# Sequence changes and predicted binding at a strand-and-helix site on a Tm-1-like domain

A phenylalanine in a β-strand, flanked by isoleucines and followed by two serines, is the most distinctive feature of this site. The target is a Tm-1-like ATP-binding domain-containing protein from Bacillota, and the binder is a nanobody. Every binding outcome here comes from a model; none has been measured.

Target: MKTVAIAGPFDTKGTEYLYAKELIESLELNAYTIHTGVSKSTFKPDISNEEVVKAAGRSMKVLAQEKNLELTTEVLSKGMENLIPKLYEEGKFNGIIFSSILLAVV

Starting nanobody: EVQLVESGGGLVQPGGSLRLSCAASGFTSSFYSTAWFRQAPGKEREGVSGILGGKVFIYYADSVKGRFTISSDNAKNTVYLQMNSLRPEDTAVYYCARGGILMFDGTLLPLNVYWGKGTLVTVSS

Modelled complex:
């Protein structure tokens, strides 16, 4: 049984990513969801944005107080650099979506 | 407007090298991922390599490991595929793509995918 990782901003594009999740499941695959947006996800992810920033040694509460989008985006990117290889080595996914804008293309 | 433009294909002898480029425009996402696929005559399109977030995760199909290297230049919004030790079986049209799913067995899943127009690589003596 194969699993596809979906990573992206589930706060601003939650509907699109939920559609991608359902489409993956309709292909008899599991979806593993990783929220990389700055705000609260619109559906429950497998990995929250708090877990992503924690993988970079930071806190989402502190980042939100500073209201620095550039820094928060940088911390999310660094968190993903640390987290994704671990999840792959743990066997959490067997494929990935190659764009955070996949569902914005209609 | 989103565009992907491949370049760098051509005719090369076995054992030779080529560097493909995929220049992207119109993308505003914080996390860019790009995959290279290829399609040989009479065969289905297959995944070759992918790069997530500039270097967060890099994948190579078994058939190209050790010979092909994917990299990115985020300042130029460009992804490269360095192809060394080329073989006749590498002959194909090479496409860069965003928005697809690459399974690690090379399977392309049916999702909305942005494709470039492709660049032909011919490896022939």
């Amino acid at each position: 049984m194969k699993t596809v990782a979906i990573a992206g901003p589930f706060d601003t594009k939650g509907t699109e990513y939920l559609y991608a999740k359902e489409l993956i499941e309709s292909l008899e695959l599991n979806a593993y969801t990783i929220h990389t947006g700055v705000s609260k996800s619109t559906f429950k992810p497998d990995i929250s944005n708090e877990e992503v920033v924690k993988a970079a040694g930071r806190s989402m509460k502190v980042l939100a107080q500073e209201k620095n989008l550039e820094l928060t985006t940088e911390v999310l990117s660094k968190g993903m650099e640390n987290l994704i290889p671990k999840l792959y080595e743990e066997g959490k996914f067997n494929g990935i979506i190659f764009s955070s804008i996949l569902l914005a293309v209609v | 407007e989103v565009q992907l433009v491949e370049s760098g294909g051509g005719l090369v002898q076995p054992g030779g090298s080529l560097r493909l480029s995929c220049a992207a425009s119109g993308f505003t996402s914080s996390f860019y991922s790009t995959a290279w696929f290829r399609q040989a005559p009479g065969k289905e399109r297959e995944g070759v390599s992918g790069i997530l977030g500039g270097k967060v995760f890099i994948y190579y199909a078994d058939s190209v490991k050790g010979r092909f290297t994917i990299s990115s230049d985020n300042a130029k919004n460009t992804v490269y595929l360095q192809m060394n030790s080329l073989r006749p079986e590498d002959t194909a049209v090479y496409y860069c793509a965003r928005g697809g799913i690459l399974m690690f067995d090379g399977t392309l899943l049916p999702l909305n995918v942005y494709w470039g127009k492709g660049t032909l690589v011919t490896v022939s003596s």

Numbering runs sequentially along each chain as shown. The phenylalanine is Phe98 of the target, in the strand Gly95 to Phe98. Beside it lie a helix carrying Ser77, Met80, Glu81, Ile84, Pro85 and Tyr88, and a loop running from Ser99 to Leu103. The surface is thus mostly nonpolar, with a serine-rich rim and one acidic residue, Glu81. Each trial below changes the incumbent, the best design so far.

## 1. p.Phe31Arg and p.Gly53Trp

This trial joins p.Phe31Arg in CDR1 to p.Gly53Trp in CDR2. The pair ranks far higher than the start and becomes the incumbent. The starting nanobody has no reliable modelled placement, so there are no earlier contacts to compare. Now Trp53 lies against the target's Ala7, Met80, Ile84 and Ile96, while Arg31 only grazes Thr73 and Ser77. A large aromatic side chain plausibly suits that nonpolar patch, though the two mutations are not separated here.

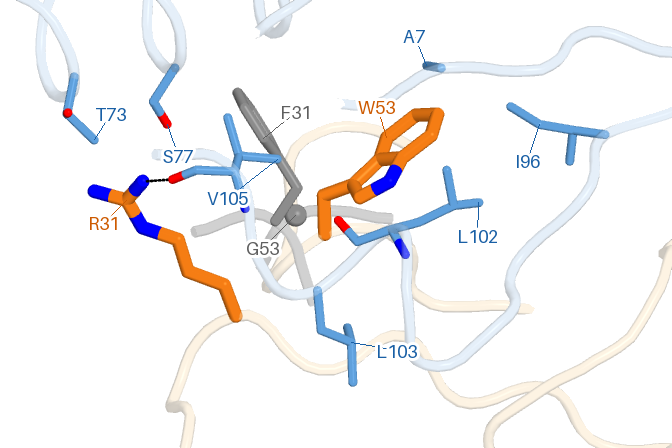
Close-up of p.Gly53Trp and p.Phe31Arg, with the old side chains in gray, the new ones in orange and target residues including Ala7, Ser77 and Ile96 in blue. Dashes in these pictures mark polar contacts in a single prediction; only those that persist from model to model count as bonds in the text.

## 2. p.Phe57Tyr and p.Leu102Val

With p.Phe57Tyr in CDR2 and p.Leu102Val in CDR3, the design ranks far lower, and the incumbent stays. In the incumbent, Phe57 rests on the target's Ile84, Pro85 and Tyr88. Leu102 pairs backbone to backbone with Ile96 and touches Phe98 through its side chain. The variant has no dependable placement. Tyrosine brings a polar hydroxyl and valine is smaller than leucine, so either could disturb a nonpolar contact; the trial cannot say which does.

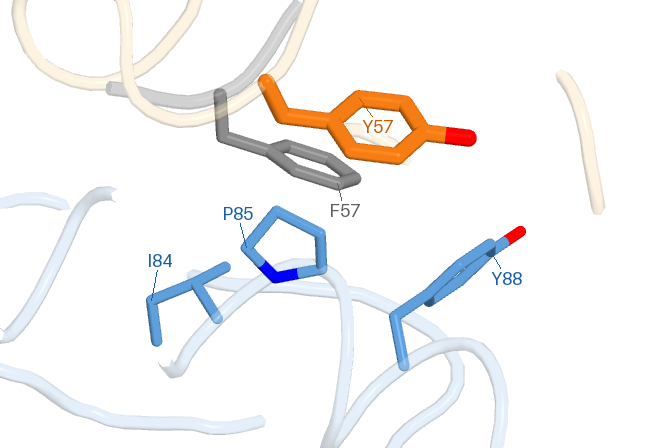
Close-up of p.Phe57Tyr with the target's Ile84, Pro85 and Tyr88.

## 3. p.Arg31Phe and p.Met103Phe

Here p.Arg31Phe restores the original CDR1 residue while p.Met103Phe alters CDR3. Modelled binding becomes much weaker, and neither mutation is kept. Arg31 had made only slight contact with the target's Thr73 and Ser77, whereas Met103 sat against Val4 and Gly95. The model no longer places the binder with any certainty. Perhaps the rigid phenylalanine ring fits less well than flexible methionine, but the shared trial leaves this open.

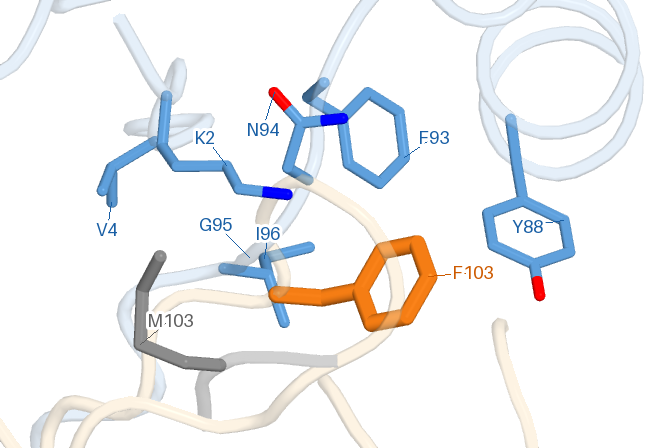
Close-up of p.Met103Phe, the variant laid onto the earlier design's pose, with target residues including Val4, Gly95 and Ile96.

## 4. p.Arg31Phe and p.Leu109Asp

The CDR1 mutation p.Arg31Phe returns, now beside p.Leu109Asp in CDR3. This pair is predicted to weaken binding greatly, so the incumbent is unchanged. Leu109 had been in contact with the target's Leu29, and after the mutations no trustworthy placement remains. Putting a negative charge where leucine met leucine is a likely reason, although the change at position 31 may contribute.

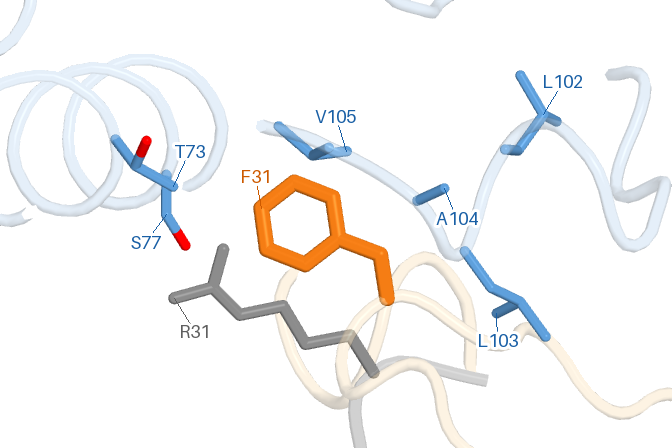
Close-up of p.Arg31Phe, the variant laid onto the earlier design's pose, with target residues including Thr73, Ser77, Leu102 and Leu103.

## 5. p.Gly100Glu

Tested alone, p.Gly100Glu in CDR3 ranks lower than the incumbent and is dropped. Gly100 had shared a backbone-to-backbone hydrogen bond with the target's Phe98. Glu100 instead leans on Ser99, and the binder takes a different pose. The new serine contact may not repay the lost backbone pairing.

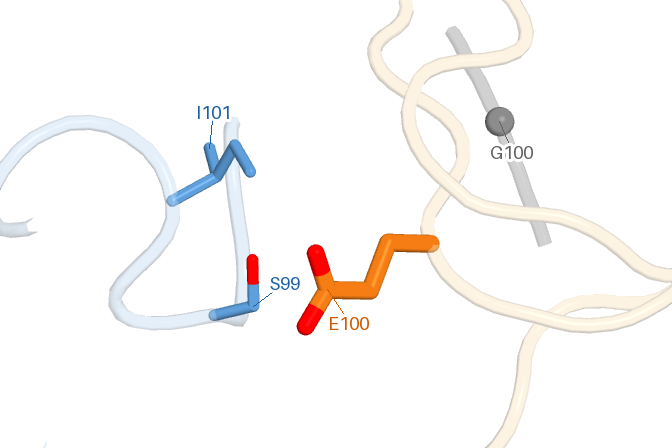
Close-up of p.Gly100Glu, the old binder laid onto the new pose, with the target's Ser99 and Ile101.

## 6. p.Ser29Phe

Next comes p.Ser29Phe in CDR1, a single mutation. It ranks higher and is carried forward, making a new incumbent with Phe29, Arg31 and Trp53. Neither Ser29 nor Phe29 keeps a lasting contact with the target, so the contacts do not explain the gain.

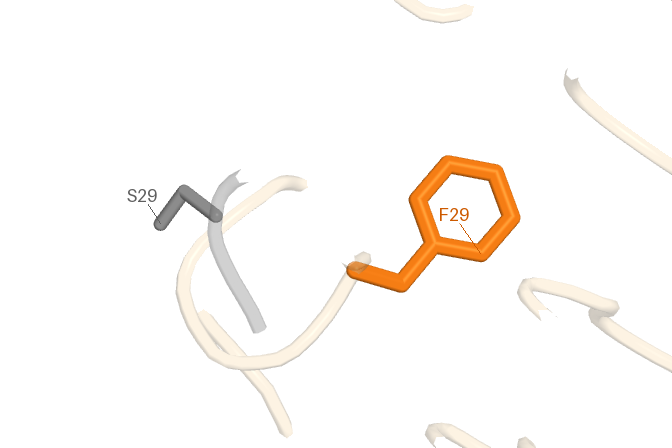
Close-up of p.Ser29Phe, the old binder laid onto the new pose, with no target residue close enough to be drawn.

## 7. p.Gly100Glu and p.Thr107Arg

Two CDR3 mutations, p.Gly100Glu and p.Thr107Arg, are tried together. The modelled interaction gets weaker, and the incumbent holds. Glu100 gives up Gly100's backbone pairing with the target's Phe98, but touches Ser99 and hydrogen-bonds to it and to the backbone of Ile101. Position 107 has no lasting contact before or after. As the pose shifts, Trp53 and Val56 reach Phe98 and Lys55 reaches Glu81, while Ser33 and Ala35 leave Phe98 and Leu52 leaves Ile96. On balance, the exchange of contacts seems unfavorable.

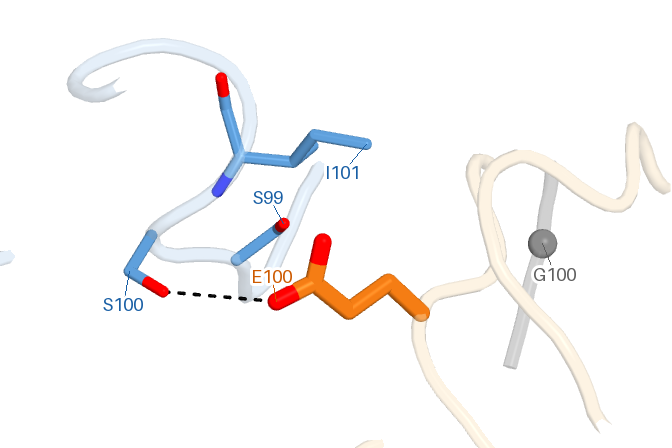
Close-up of p.Gly100Glu, the old binder laid onto the new pose, with the target's Ser99, Ser100 and Ile101.

## 8. p.Arg31Phe

This time p.Arg31Phe stands alone in CDR1. The design ranks lower, and Arg31 stays. In the current incumbent Arg31 has no lasting contact with the target; Phe31 gains one, against Ser77. A small polar serine probably offers an aromatic ring little to hold, which may be why the added contact does not help.

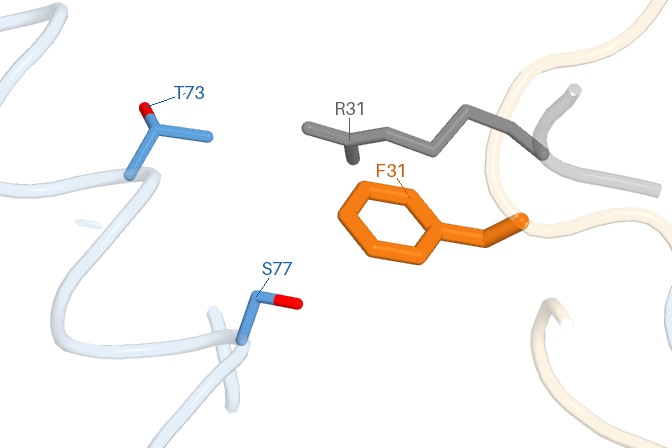
Close-up of p.Arg31Phe with the target's Thr73 and Ser77.

## 9. p.Tyr59Ser and p.Gly99Ser

The mutations are p.Tyr59Ser in CDR2 and p.Gly99Ser in CDR3. Together they are predicted to weaken binding by a large margin, and both are discarded. Tyr59's faint contact with the target's Tyr88 disappears, while the binder's new Ser99 hydrogen-bonds to the target's Ser99. The pose also moves: Trp53 leaves Ala7, and Val56 leaves Met80 and Glu81. New contacts from Met103 to Asn94, Leu108 to Phe98 and Leu111 to Ile97 apparently do not compensate for those CDR2 losses.

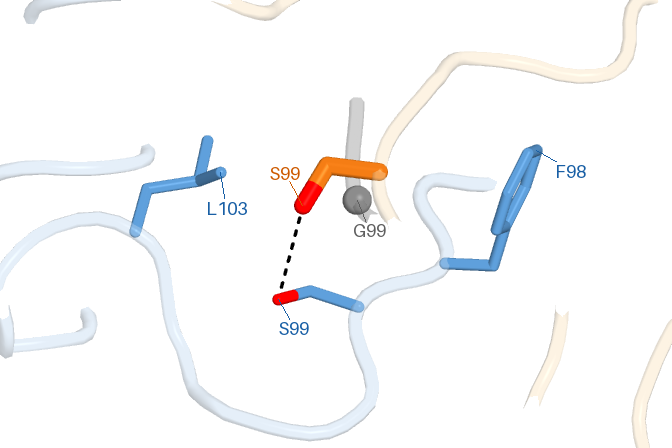
Close-up of p.Gly99Ser, the old binder laid onto the new pose, with the target's Phe98, Ser99 and Leu103.

## 10. p.Arg98Gln and p.Phe104Tyr

In CDR3, p.Arg98Gln accompanies p.Phe104Tyr. The result ranks far below the incumbent, which remains. Arg98 had touched the target's Phe98 and Ser99 only lightly. Phe104 had been much busier, against Tyr88, Phe93, Asn94, Gly95 and Ile96, with a backbone pairing to Asn94. The variant yields no placement worth reading. Tyrosine's extra hydroxyl may sit poorly among these largely nonpolar neighbors, but the loss of Arg98's charge is not ruled out.

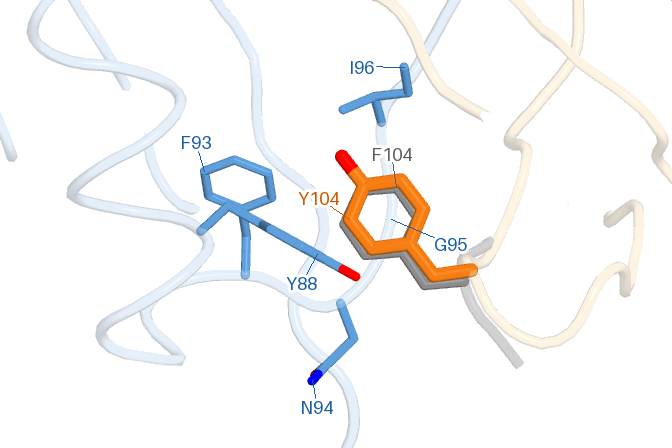
Close-up of p.Phe104Tyr with target residues including Tyr88, Phe93, Asn94 and Ile96.

## 11. p.Val56Tyr and p.Arg98Val

One mutation falls in CDR2, p.Val56Tyr, and one in CDR3, p.Arg98Val. Modelled binding is much weaker, and the incumbent survives. Val56 had nestled against the target's Met80, Glu81 and Ile84. Tyr56 keeps the first two, loses Ile84, and gains contact and a hydrogen bond with Ser77. Position 98 touches Phe98 and Ser99 lightly either way, and Trp53 adds Ala5. Trading a nonpolar contact for a polar one may cost something, but so many contacts survive that they do not account for the size of the drop.

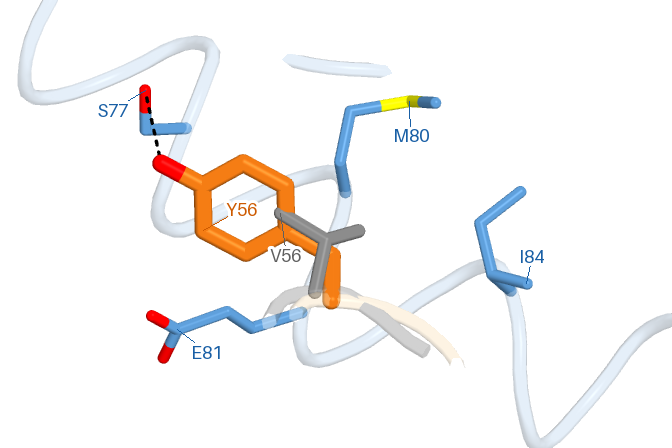
Close-up of p.Val56Tyr with the target's Ser77, Met80, Glu81 and Ile84.

## 12. p.Arg31Phe and p.Gly100Glu

Now p.Arg31Phe in CDR1 is combined with p.Gly100Glu in CDR3. The pair ranks far higher, and both mutations join Phe29 and Trp53 in the new incumbent. Phe31 meets the target's Leu102 and Leu103 as well as Ser77. Glu100 loses the backbone pairing with Phe98, but contacts Ser99 and Ser100 and hydrogen-bonds to Ser100's side chain and backbone. In the shifted pose Trp53 adds Phe98, Leu102 and a hydrogen bond to the backbone of Ser99, while Ser33 and Ala35 lose Phe98 and Leu52 loses Ile96. The leucines plausibly give Phe31 the nonpolar partners it lacked when changed alone; the benefit belongs to the pair.

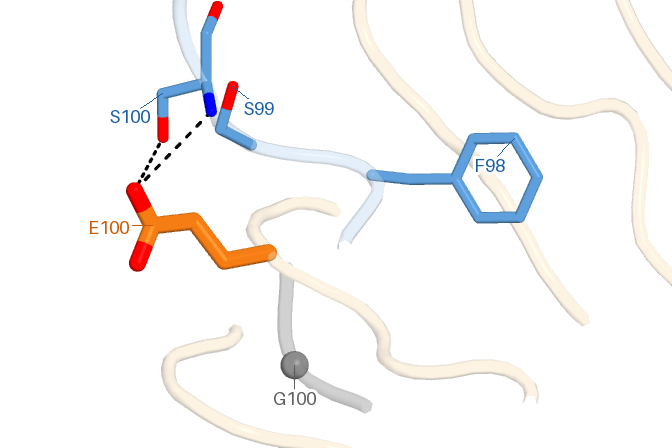
Close-up of p.Gly100Glu, the old binder laid onto the new pose, with the target's Phe98, Ser99 and Ser100.

## 13. p.Trp53Gly

A lone CDR2 mutation, p.Trp53Gly, removes the indole side chain. The design falls far down the ranking, and Trp53 is retained. It had covered the target's Ala7, Ile96, Phe98 and Leu102 and hydrogen-bonded to the backbone of Ser99. With glycine, the model commits to no placement. Glycine has no side chain to replace that broad contact, which likely explains the loss.

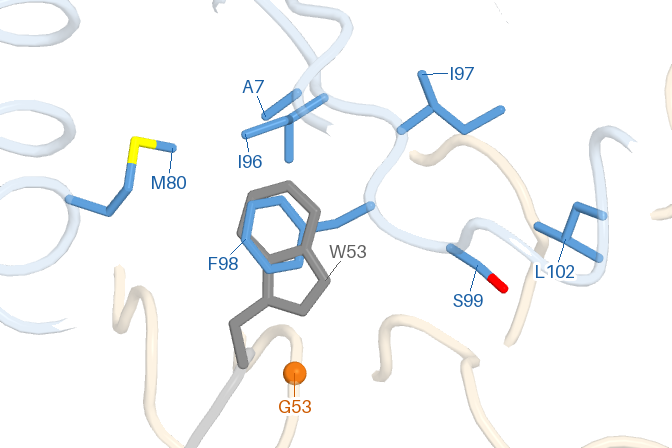
Close-up of p.Trp53Gly with target residues including Ala7, Ile96, Phe98 and Leu102.

## 14. p.Trp53Val and p.Lys55Arg

Both mutations lie in CDR2: p.Trp53Val and p.Lys55Arg. Their combination is predicted to weaken binding severely, leaving the incumbent in place. Val53 still meets the target's Ile96 and Phe98, but not Ala7 or Leu102, and the hydrogen bond to Ser99 is gone. Arg55 keeps the positive charge yet only brushes Glu81, where Lys55 had firmer contact. The pose shifts, costing Phe57's contact with Phe98 and Ile101's backbone pairing with the same residue. Valine's smaller side chain, unable to hydrogen-bond, is a probable factor, with arginine's share unknown.

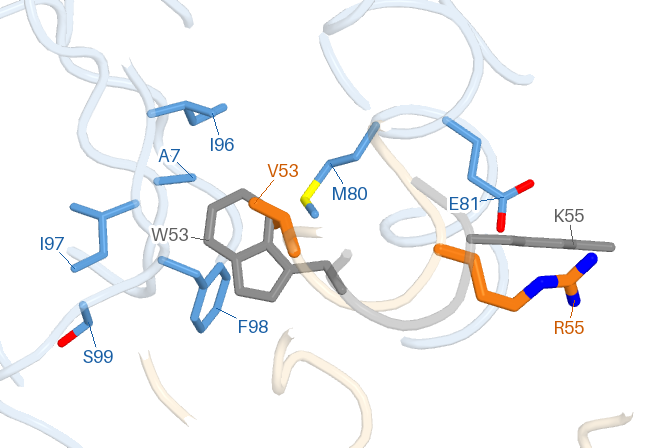
Close-up of p.Trp53Val and p.Lys55Arg with target residues including Ala7, Glu81, Ile96 and Phe98.

## 15. p.Glu100Ser and p.Phe104Leu

CDR3 receives p.Glu100Ser and p.Phe104Leu. The outcome is a much lower rank, and neither is adopted. Ser100 of the binder keeps contact with the target's Ser99 and the hydrogen bond to Ser100's backbone, but loses the bond to Ser100's side chain. Phe104 had lain against Lys2 and Val4; Leu104 touches Asn94 and Gly95 instead. Asp105 gains contact with Lys2, and Leu111 with Ile97. Both replacements are smaller, which may shorten their reach, but their effects cannot be divided.

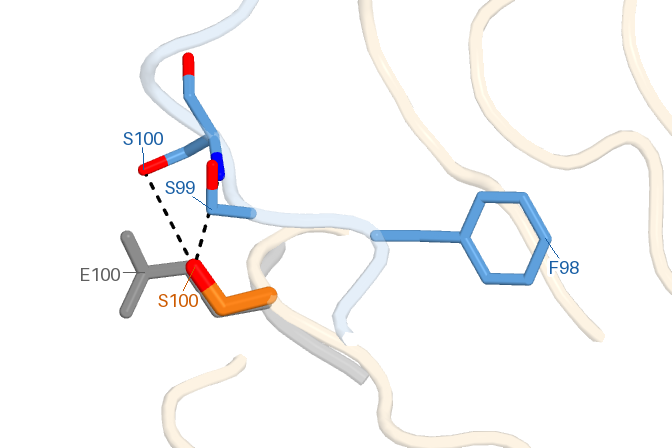
Close-up of p.Glu100Ser with the target's Phe98, Ser99 and Ser100.

## 16. p.Leu102Val

Finally p.Leu102Val is tested by itself in CDR3. It ranks far lower, so Leu102 stays. The binder's Leu102 had rested on the target's Ile97, and the valine variant has no reliable placement. Valine is nonpolar too, so its smaller size is the likelier problem, though one contact hardly explains so large a fall.

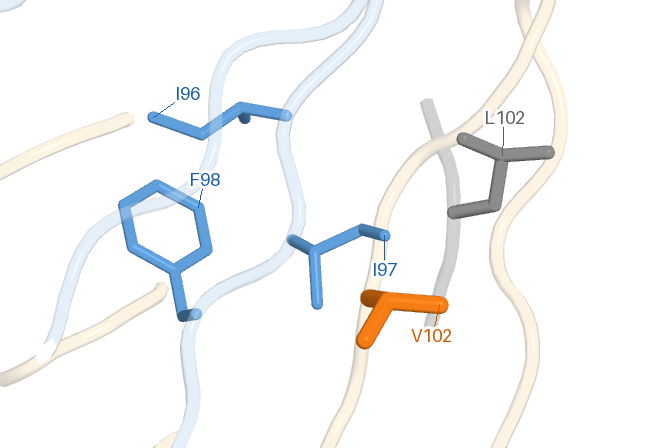
Close-up of p.Leu102Val with the target's Ile96, Ile97 and Phe98.

## The resulting design

The best design is the incumbent from trial 12. It differs from the start by p.Ser29Phe, p.Gly53Trp and p.Gly100Glu, since position 31 has returned to phenylalanine. It ranks far higher than the start, with a confidently modelled interface.

Final nanobody: EVQLVESGGGLVQPGGSLRLSCAASGFTFSFYSTAWFRQAPGKEREGVSGILWGKVFIYYADSVKGRFTISSDNAKNTVYLQMNSLRPEDTAVYYCARGEILMFDGTLLPLNVYWGKGTLVTVSS

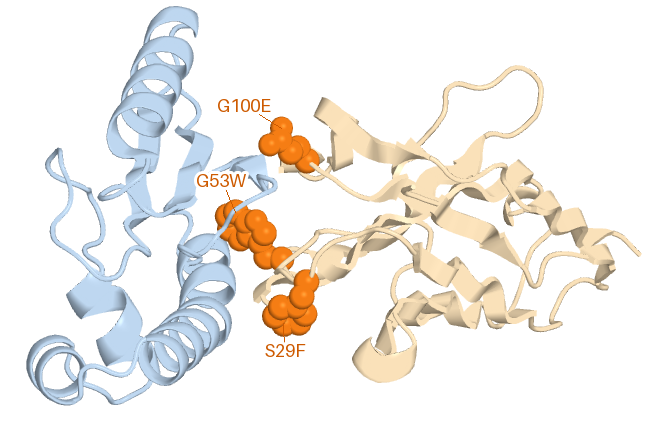
The whole final complex, with the target in pale blue, the binder in pale orange and the side chains that differ from the start as orange spheres.

## What this target wants from a binder

The predictions favor a large aromatic at position 53, where tryptophan spans the target's Ala7, Ile96, Phe98 and Leu102. Glycine alone there costs heavily, and valine does too alongside a change at 55. Position 102 favors leucine: valine ranks far lower even by itself.

Positions 31 and 100 are best judged together. Phenylalanine and glutamate succeed as a pair, meeting the leucines and serines of the 99 to 103 loop, yet neither helps in the trials without the other. Phe29 also helps, for reasons the contacts do not show.

Elsewhere the evidence is shared between mutations. It leans toward keeping Phe57 and Val56 against the helix, Lys55 near Glu81, and Met103 and Phe104 along the strand and its neighbors. Asp105, never varied, forms a modelled salt bridge with Lys2. Backbone pairings from Ile101, Met103 and Asp105 to the target's Phe98, Ile96 and Asn94 also appear worth preserving.

What the predictions advise against is trimming the nonpolar side chains at 53 and 102. With less certainty, they also disfavor adding a hydroxyl at 56, 57 or 104, or a negative charge at 109.